# Binder variants against a bacterial DUF5615 domain-containing protein

The starting design is a 90-residue minibinder that lays its N-terminal strand along the C-terminal strand of a bacterial DUF5615 domain-containing protein, with helices covering the adjoining surface. All structures and effects on binding described here are predicted by computation, and none is measured experimentally.

Target sequence: MKLLLDHNLSPKLVSRLADLYPGSSHVYLLGLETADDRAVWEYARQGGYTVVSKDSDYNDLSVLLGFPPKLVWIRRGNCSVREIEAILRVHHAEVASFLENPESGMLILL

Starting design: GPTKAFIFPFAELVAEGTSPEVRRAVRRELREVLAETRRRARSDRDEVRLLVRFLKRAARRILRRLDDPAFEAFARRWIADLDAILEALR

Folding the sequences together gives this model.
Amino acid sequence: MKLLLDHNLSPKLVSRLADLYPGSSHVYLLGLETADDRAVWEYARQGGYTVVSKDSDYNDLSVLLGFPPKLVWIRRGNCSVREIEAILRVHHAEVASFLENPESGMLILL
Amino acid sequence: GPTKAFIFPFAELVAEGTSPEVRRAVRRELREVLAETRRRARSDRDEVRLLVRFLKRAARRILRRLDDPAFEAFARRWIADLDAILEALR
């Protein structure tokens, strides 16, 4: 399960979660920090990433274009890097189950 | 408190068997739901609550206008899942 983290999440999460989410990356690390949302979405589709974001930026793309990629939408307010890491660790099994679900492209964590 | 995980089956509700007319109606309703939710939401939790309520309304509007057994079966499951999310948010 490899994640593509949006600009609203810390790139430090890539190394912090490498044990459970190996091969993950961040828009900053891929040179996509100024790319529009559609370009990021297409990159994730081609690369086999699951998009992770705190904002509703990708909801329209998920609805209009479908999956892949799938979207994990984190709806917690202001969270530290450690809090986001903990959320993704605690829900690792649910993320895995969600990725196998053929009927949905969005998982909400709140 | 602990986070909760919810799978949202809205982008893929146009499963095999639904008519093109229903699929078009669903996409239009989902686009409107997302736009309305974005305009009205005042917090992250409120945004999810509004999204869920508006999706249920959209499903009911489509059921009233269009007769499609595949969509009816999906909408029943969808509304039940959405109700569970609303209960969990209380």
């Amino acid at each position: 399960m490899k994640l593509l983290l949006d600009h609203n999440l810390s790139p430090k999460l890539v190394s912090r979660l490498a044990d459970l989410y190996p091969g993950s990356s961040h828009v900053y690390l891929l040179g996509l920090e100024t790319a529009d949302d559609r370009a990021v979405w297409e990159y994730a589709r081609q690369g086999g990433y699951t998009v992770v974001s705190k904002d509703s930026d990708y909801n329209d793309l998920s609805v209009l274009l479908g999956f892949p990629p799938k979207l994990v939408w984190i709806r917690r307010g202001n969270c530290s890097v450690r809090e986001i890491e903990a959320i993704l660790r605690v829900h690792h099994a649910e993320v895995a189950s969600f990725l196998e679900n053929p009927e949905s492209g969005m998982l909400i964590l709140l | 408190g602990p986070t909760k995980a919810f799978i949202f089956p809205f982008a893929e509700l146009v499963a095999e068997g639904t008519s093109p007319e229903v699929r078009r109606a669903v996409r239009r309703e989902l686009r409107e739901v997302l736009a309305e939710t974005r305009r009205r939401a005042r917090s992250d939790r409120d945004e999810v609550r509004l999204l869920v309520r508006f999706l249920k309304r959209a499903a009911r509007r489509i059921l009233r206008r269009l007769d499609d057994p595949a969509f009816e079966a999906f909408a029943r499951r969808w509304i039940a899942d959405l109700d569970a999310i609303l209960e969990a948010l209380r």

Binder K4, F6 and F8 form backbone hydrogen bonds with target L110, I108 and M106, respectively. The binder's second helix rests on the target helix bearing D60 and V63, and its third meets target W73 and R75. Every replacement is in the binder, and each trial is compared with the parent sequence, the best design up to that point.

## The strand pairing and its surroundings

Trial 1 combines L51H and L89Y. L51 only grazes target W73, while L89 rests against target L110. The variant is a poorer predicted binder than the parent sequence and cannot be placed reliably on the target. Polar rings may fit badly where the leucines pack, although the two replacements cannot be judged separately.

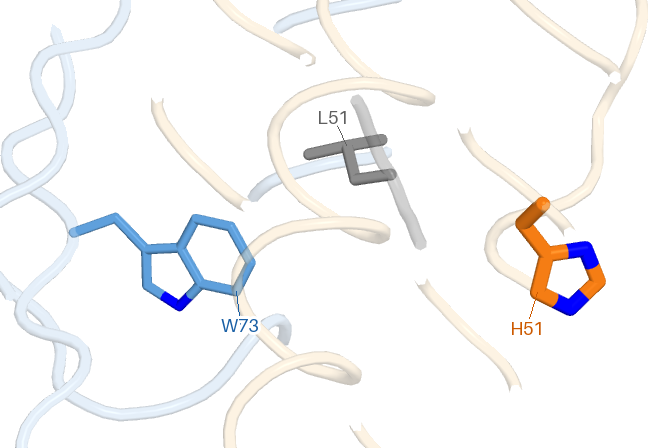
L51H overlaid on the parent pose near target W73, with the old side chain gray, the new one orange and the target's residues blue. Here and below, any dashes link polar atoms that lie close in one sampled model; a bond that most other predictions lack is treated as absent in the text.

Trial 2 introduces I7W and V48Y where I7 touches target F98 and V48 touches target R75 and L110. By the model, this variant is less likely to bind, and no dependable arrangement emerges. Both replacements add considerable bulk, which may crowd the interface on either side of the paired strands.

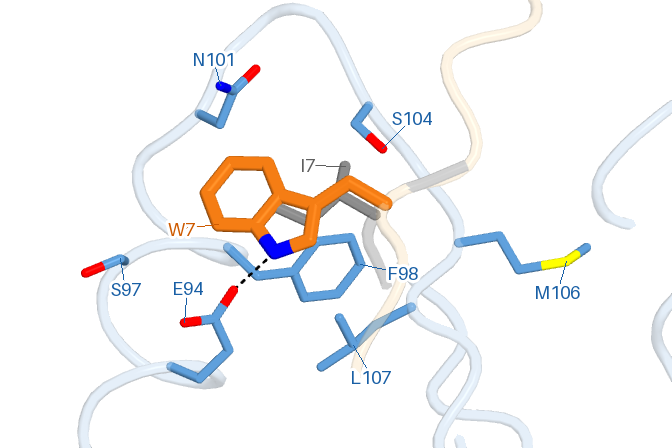
I7W with target E94, S97, F98 and L107.

Trial 3 pairs P9Y with E12N. P9 lightly touches target E103 and S104, and E12 packs against target E103 and hydrogen-bonds to the backbone of target F67. The result is a poorer predicted binder whose placement is uncertain. Losing proline may loosen the binder's loop, and asparagine may be too short to keep the glutamate's contacts.

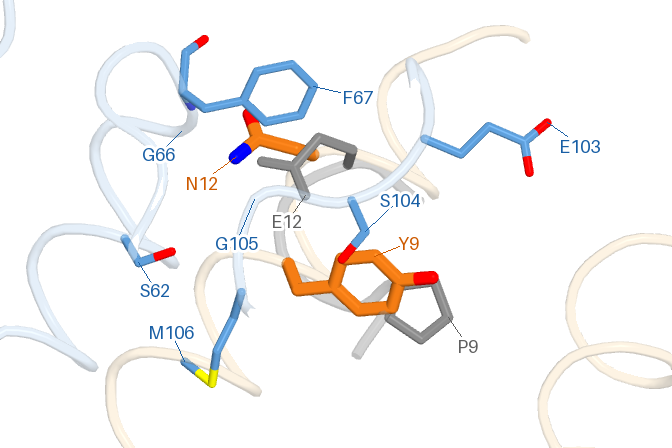
P9Y and E12N overlaid on the parent pose near target F67, E103 and S104.

Trial 4 makes A5R, E12K and L34E. On the target, A5 contacts E94, E12 contacts F67 and E103, and L34 lies against N59, D60 and V63. The model rates this variant less likely to bind and gives it no settled position. One plausible cost is that binder E34 would bring a negative charge beside target D60.

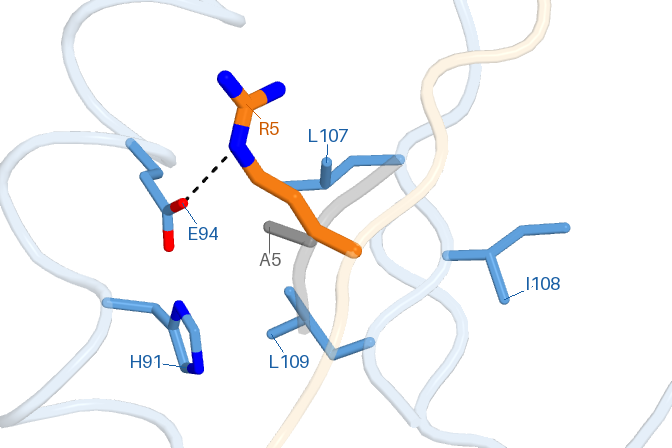
A5R with target H91, E94 and L109.

Trial 5, still built on the starting design, combines A5Q and F10R. A5 touches target E94, and F10 packs against target V63 and M106. This variant is a far better predicted binder and becomes the parent sequence. Q5 keeps the E94 contact, while R10 lies against target F67, hydrogen-bonds to the backbone of target P102 and pairs its own backbone with target E103. Binder T3 gains a hydrogen bond to target R76 and trades target I87 for L109, and binder L34 trades target N59 for L64. Arginine's reach and hydrogen-bond donors may suit these target loops, though the trial does not isolate it.

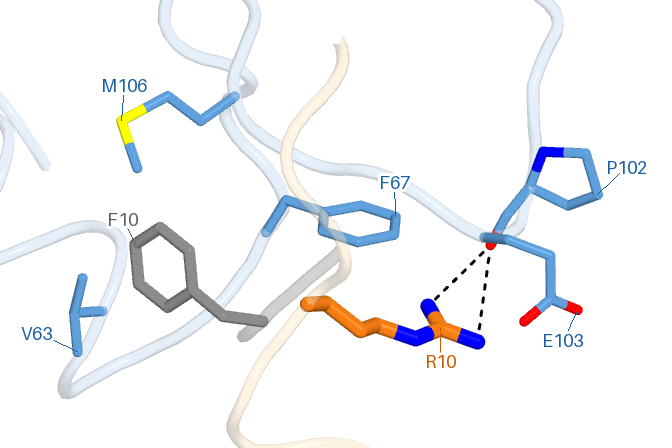
F10R with target V63, F67, P102, E103 and M106.

Trial 6 restores alanine with Q5A and adds F8M. Q5 touches target E94, while F8 pairs with the backbone of target M106 and packs against both M106 and I108. The variant is far more likely to bind, by the model, and both replacements carry forward. A5 and M8 keep those contacts, and the M8 backbone gains a hydrogen bond to target S104. Binder T3 recovers its contact with target I87 and a backbone hydrogen bond to target H91, and binder R45 reaches target L110. Flexible methionine may fit more easily than a rigid ring, but the alanine could also contribute.

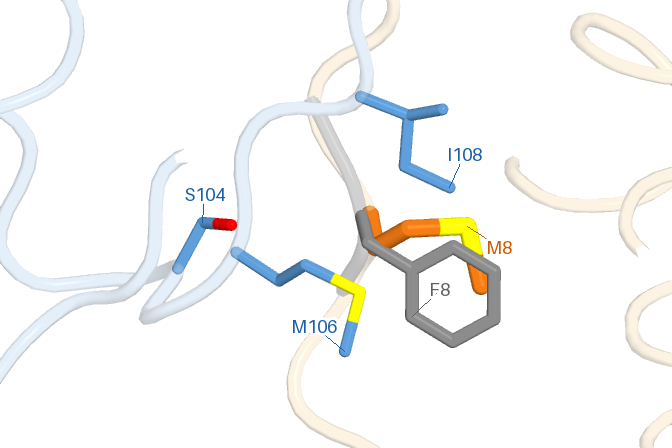
F8M with target S104, M106 and I108.

Trial 7 makes I7R, at the contact with target F98, and M8L, at the contacts with target S104, M106 and I108. Predicted binding is essentially unchanged, so the parent sequence stays. R7 still touches F98 and adds a salt bridge to target E94 and a hydrogen bond to target S97, whereas L8 loses the I108 contact. Gains and losses may cancel, or the new polar bonds may do little more than replace bonds to water.

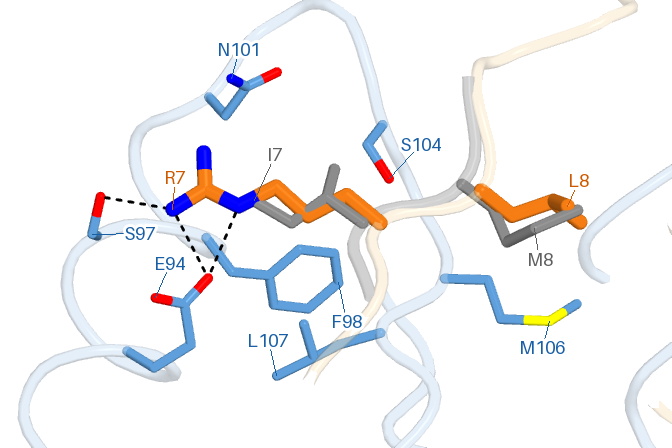
I7R and M8L with target E94, S97, F98, S104 and M106.

## The N-terminus, the loop and the second helix

Trial 8 combines P2A, K4L and L34V. P2 skims target R76 and L110, K4 pairs with the backbone of target L110, and L34 contacts target D60, V63 and L64. A better predicted binder results, and it becomes the parent sequence.

The binder shifts, so that A2 now pairs with target L110, L4 with target I108, and F6 with target G105 and M106. V34 keeps the leucine's partners. Binder T3 gains a hydrogen bond to target E94 but loses target I87 and its backbone bond to target H91, and binder G1 loses its bond to target R76. Alanine supplies a backbone NH that proline lacks, which may favor the new strand register, although no single replacement can be credited.

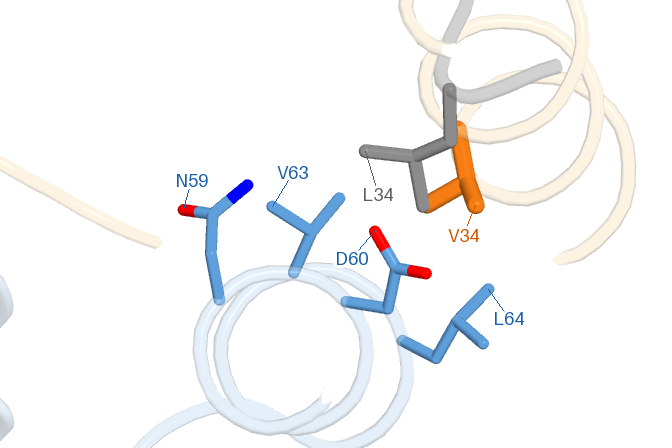
L34V with target N59, D60, V63 and L64.

Trial 9 introduces T3K, A11E and L30Y. T3 hydrogen-bonds to target H91 and E94, A11 pairs with the backbone of target F67, and L30 touches target V63. By the model, the variant is far less likely to bind, and its contacts cannot be assigned. Lysine may be too long to reproduce the threonine's bonds, and the other enlarged side chains may crowd their sites.

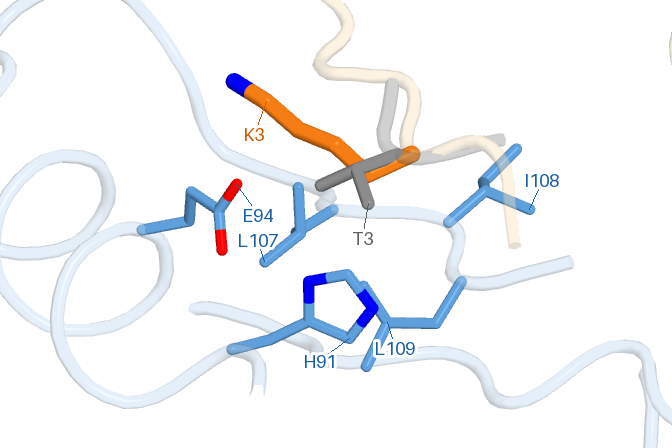
T3K with target H91, E94 and L109.

Trial 10 makes P9A, A11T and E12V. P9 and A11 both form backbone hydrogen bonds with target F67, which E12 only brushes. This is a much poorer predicted binder, without a well-defined placement. Removing proline and starting the first helix with two β-branched residues may distort the backbone that meets F67.

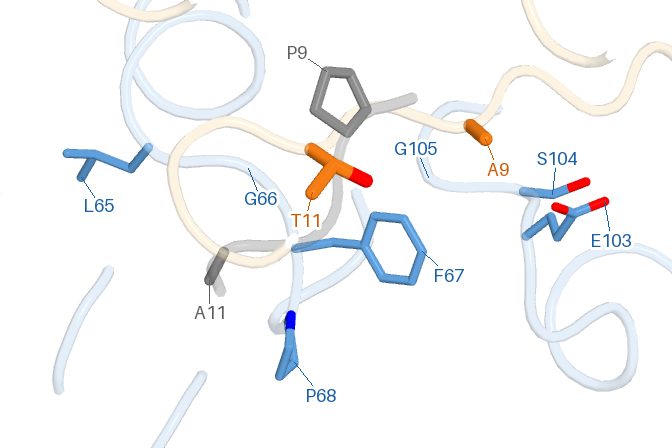
P9A and A11T overlaid on the parent pose near target G66, F67 and E103.

## The helical face and the neighboring strand

Trial 11 pairs R31D with L51M. R31 rests on target L64, while L51 has only marginal contact with target N59, V63, W73, M106 and I108. The variant is less likely to bind, by the model. M51 now packs against W73, but D31 scarcely reaches L64. Aspartate is short and a weak helix former, which may outweigh any benefit from the methionine contact.

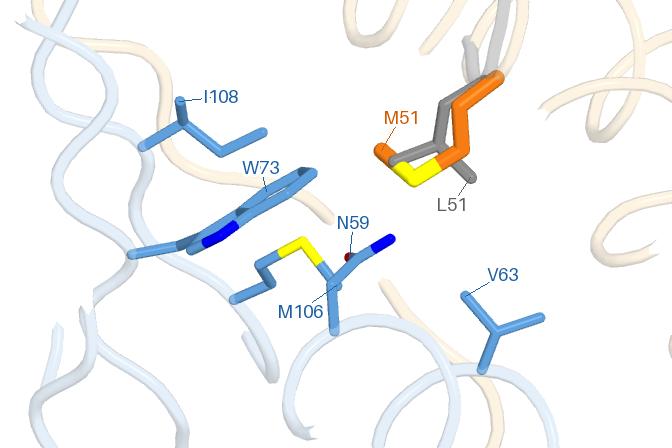
L51M with target N59, V63, W73, M106 and I108.

Trial 12 combines F6K, R38Y and L89E. F6 pairs with the target strand and covers its M106 and I108, R38 forms salt bridges with target D57 and D60, and L89 grazes target L110. The outcome is a far poorer predicted binder with no reliable position. Removing both a hydrophobic cover and the positive charge facing the aspartates is a likely cause.

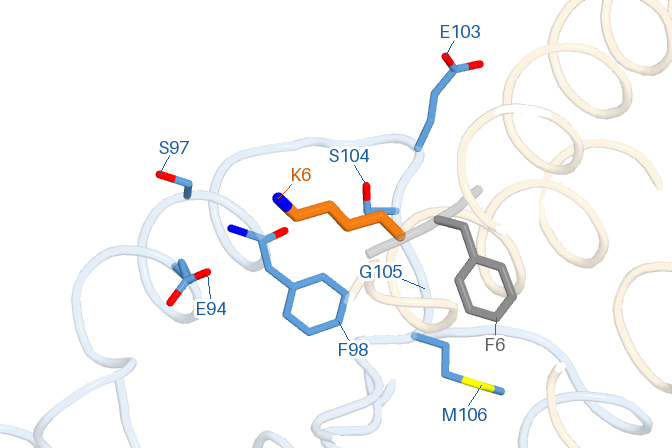
F6K overlaid on the parent pose near target F98, G105 and M106.

Trial 13 makes G1W, R38N and D44K. G1 lies at the fringe of target R76 and L110, R38 bridges target D57 and D60, and D44 forms a salt bridge with target R75. The model finds this variant much less likely to bind. W1 packs against target R76, A86, I87 and V90, but the salt bridges give way to hydrogen bonds, from N38 to D60 and from the K44 backbone to R75. Binder V48 also loses target L110. The lost charge pairing probably costs more than the tryptophan returns.

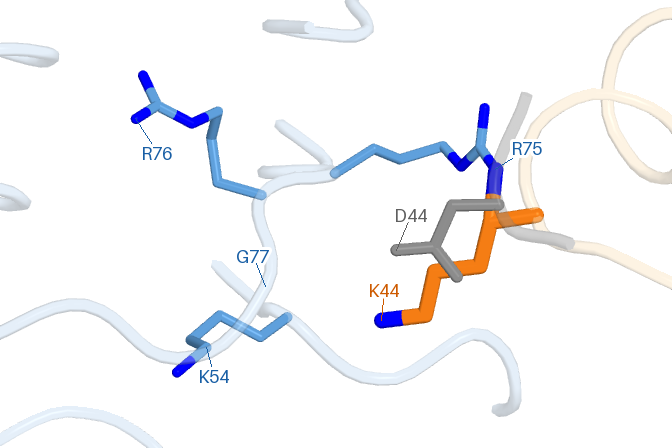
D44K with target K54, R75, R76 and G77.

Trial 14 introduces A2F and E47T. A2 pairs with and packs against target L110. E47 hydrogen-bonds to target S56, touches target W73 and forms a salt bridge with target R75. The variant is a far poorer predicted binder. F2 keeps the alanine's contacts and adds none, while T47 retains only W73. This points to the lost polar contacts, though a cost from phenylalanine is not excluded.

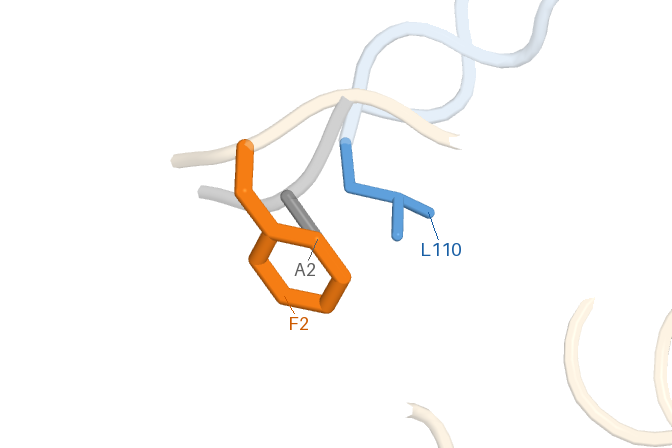
A2F with target L110.

## The strand, the loop and their flanking helices

Trial 15 combines I7Q, E12M and V48R. In the parent sequence, I7 touches target E103, E12 skims target F67, and V48 sits against target I108 and L110. Binding is far less likely, by the model, and no clear complex forms. Arginine may be too large and polar for the valine's site, in keeping with the variant carrying V48Y.

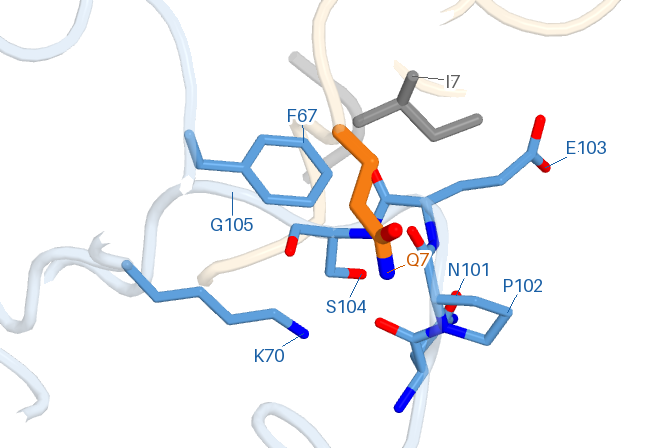
I7Q overlaid on the parent pose near target F67, E103 and S104.

Trial 16 pairs M8V with R77A. M8 packs among target V63, F67, G105 and M106 and pairs with the backbone of target E103, whose side chain forms a salt bridge with binder R77. A much poorer predicted binder results. V8 touches only M106, A77 makes no lasting contact, and binder V14 loses target L65. Valine seems too short to fill the methionine's space, and the missing salt bridge may add to the cost.

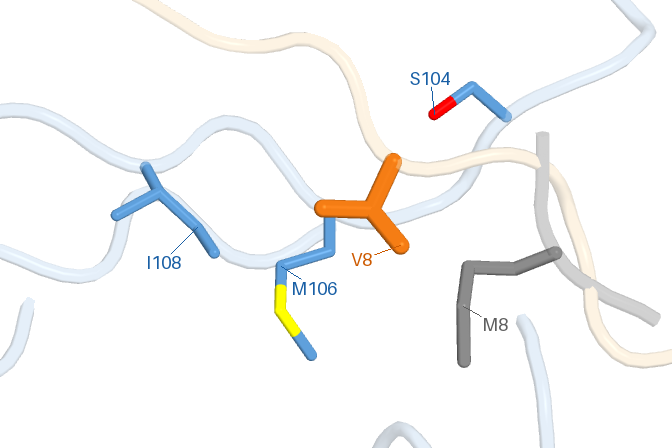
M8V with target S104, M106 and I108, the parent binder overlaid on the variant's pose.

Trial 17 makes T3V, L4M and R10M. T3 hydrogen-bonds to target H91 and E94, L4 pairs with target I108, and R10 touches target F67 and bonds to the backbone of target P102. The variant is far less likely to bind, by the model, and its position is unresolved. Valine and methionine roughly preserve the shapes of threonine and arginine, so the missing side-chain hydrogen bonds are a plausible explanation.

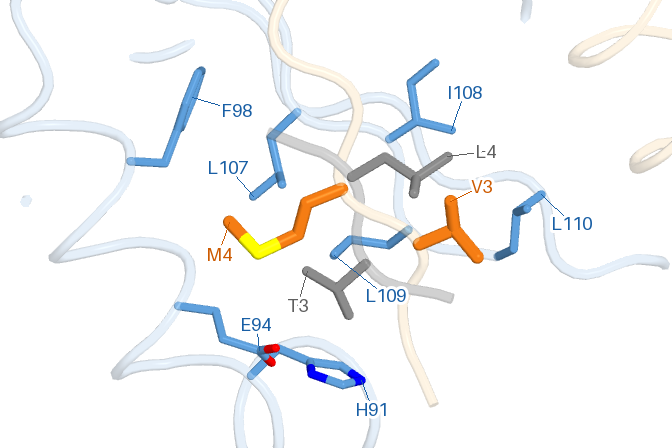
T3V and L4M with target H91, E94, I108 and L109.

Trial 18 introduces R10L, at the contacts with target F67 and P102, and D44P, at the salt bridge with target R75. This variant is a far poorer predicted binder. L10 has no persistent target contact, and P44 touches R75 without a salt bridge. Binder P9 and A11 lose their backbone bonds to F67, and binder V14 loses target L65. Arginine may therefore help seat the whole loop, although its effect is not separated from that of D44P.

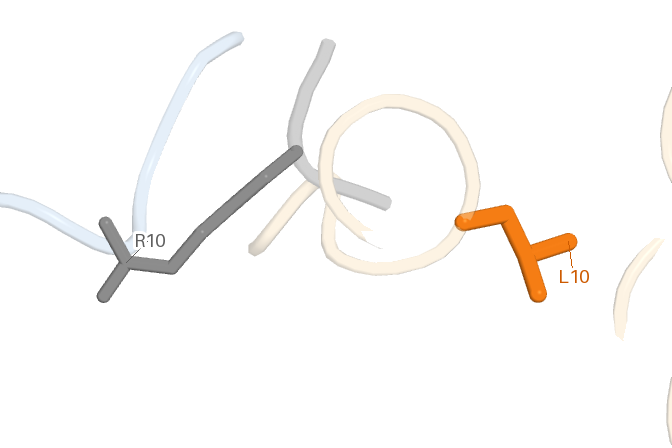
R10L, with the parent binder overlaid on the variant's pose.

## The interface as a whole

The best predicted binder is the variant from trial 8. It carries P2A, K4L, F8M, F10R and L34V, has a confidently modelled interface, and is far more likely to bind than the starting design, by the model.

Final design: GATLAFIMPRAELVAEGTSPEVRRAVRRELREVVAETRRRARSDRDEVRLLVRFLKRAARRILRRLDDPAFEAFARRWIADLDAILEALR

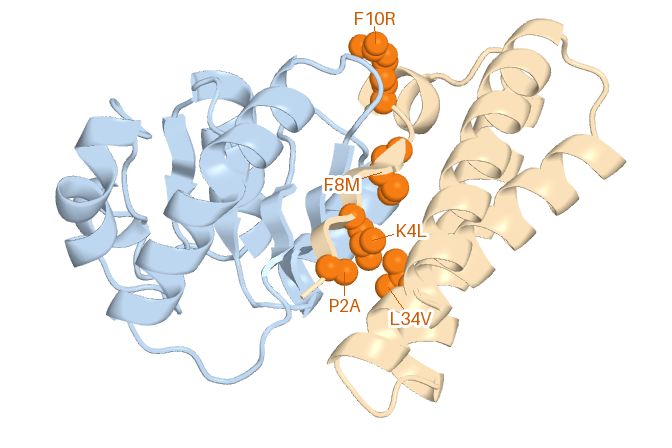
The whole final complex, with the target pale blue, the binder pale orange and the side chains that differ from the start as orange spheres.

Because every trial changes several residues, preferences at single positions remain inferences. The predictions favor a binder strand paired through positions 2, 4 and 6 with the target's G105 to L110 segment. They favor a small hydrogen-bonding side chain at binder position 3 for target H91 and E94, and a hydrophobic one at 6 for target M106 and I108. In the binder's loop, they favor a flexible nonpolar residue at 8 and arginine at 10, with P9 and A11 presenting their backbones to target F67.

On the helices, the predictions favor aliphatic residues at binder positions 30 and 34 over target V63, and a compact one at 48 over target I108 and L110. Complementary charges surround these contacts: binder R38 faces target D57 and D60, binder D44 and E47 face target R75, and binder R77 faces target E103. The predictions disfavor variants that remove these charge pairs, enlarge position 48, place an acid at 34, or strip the hydrogen-bonding side chains from positions 3 and 10.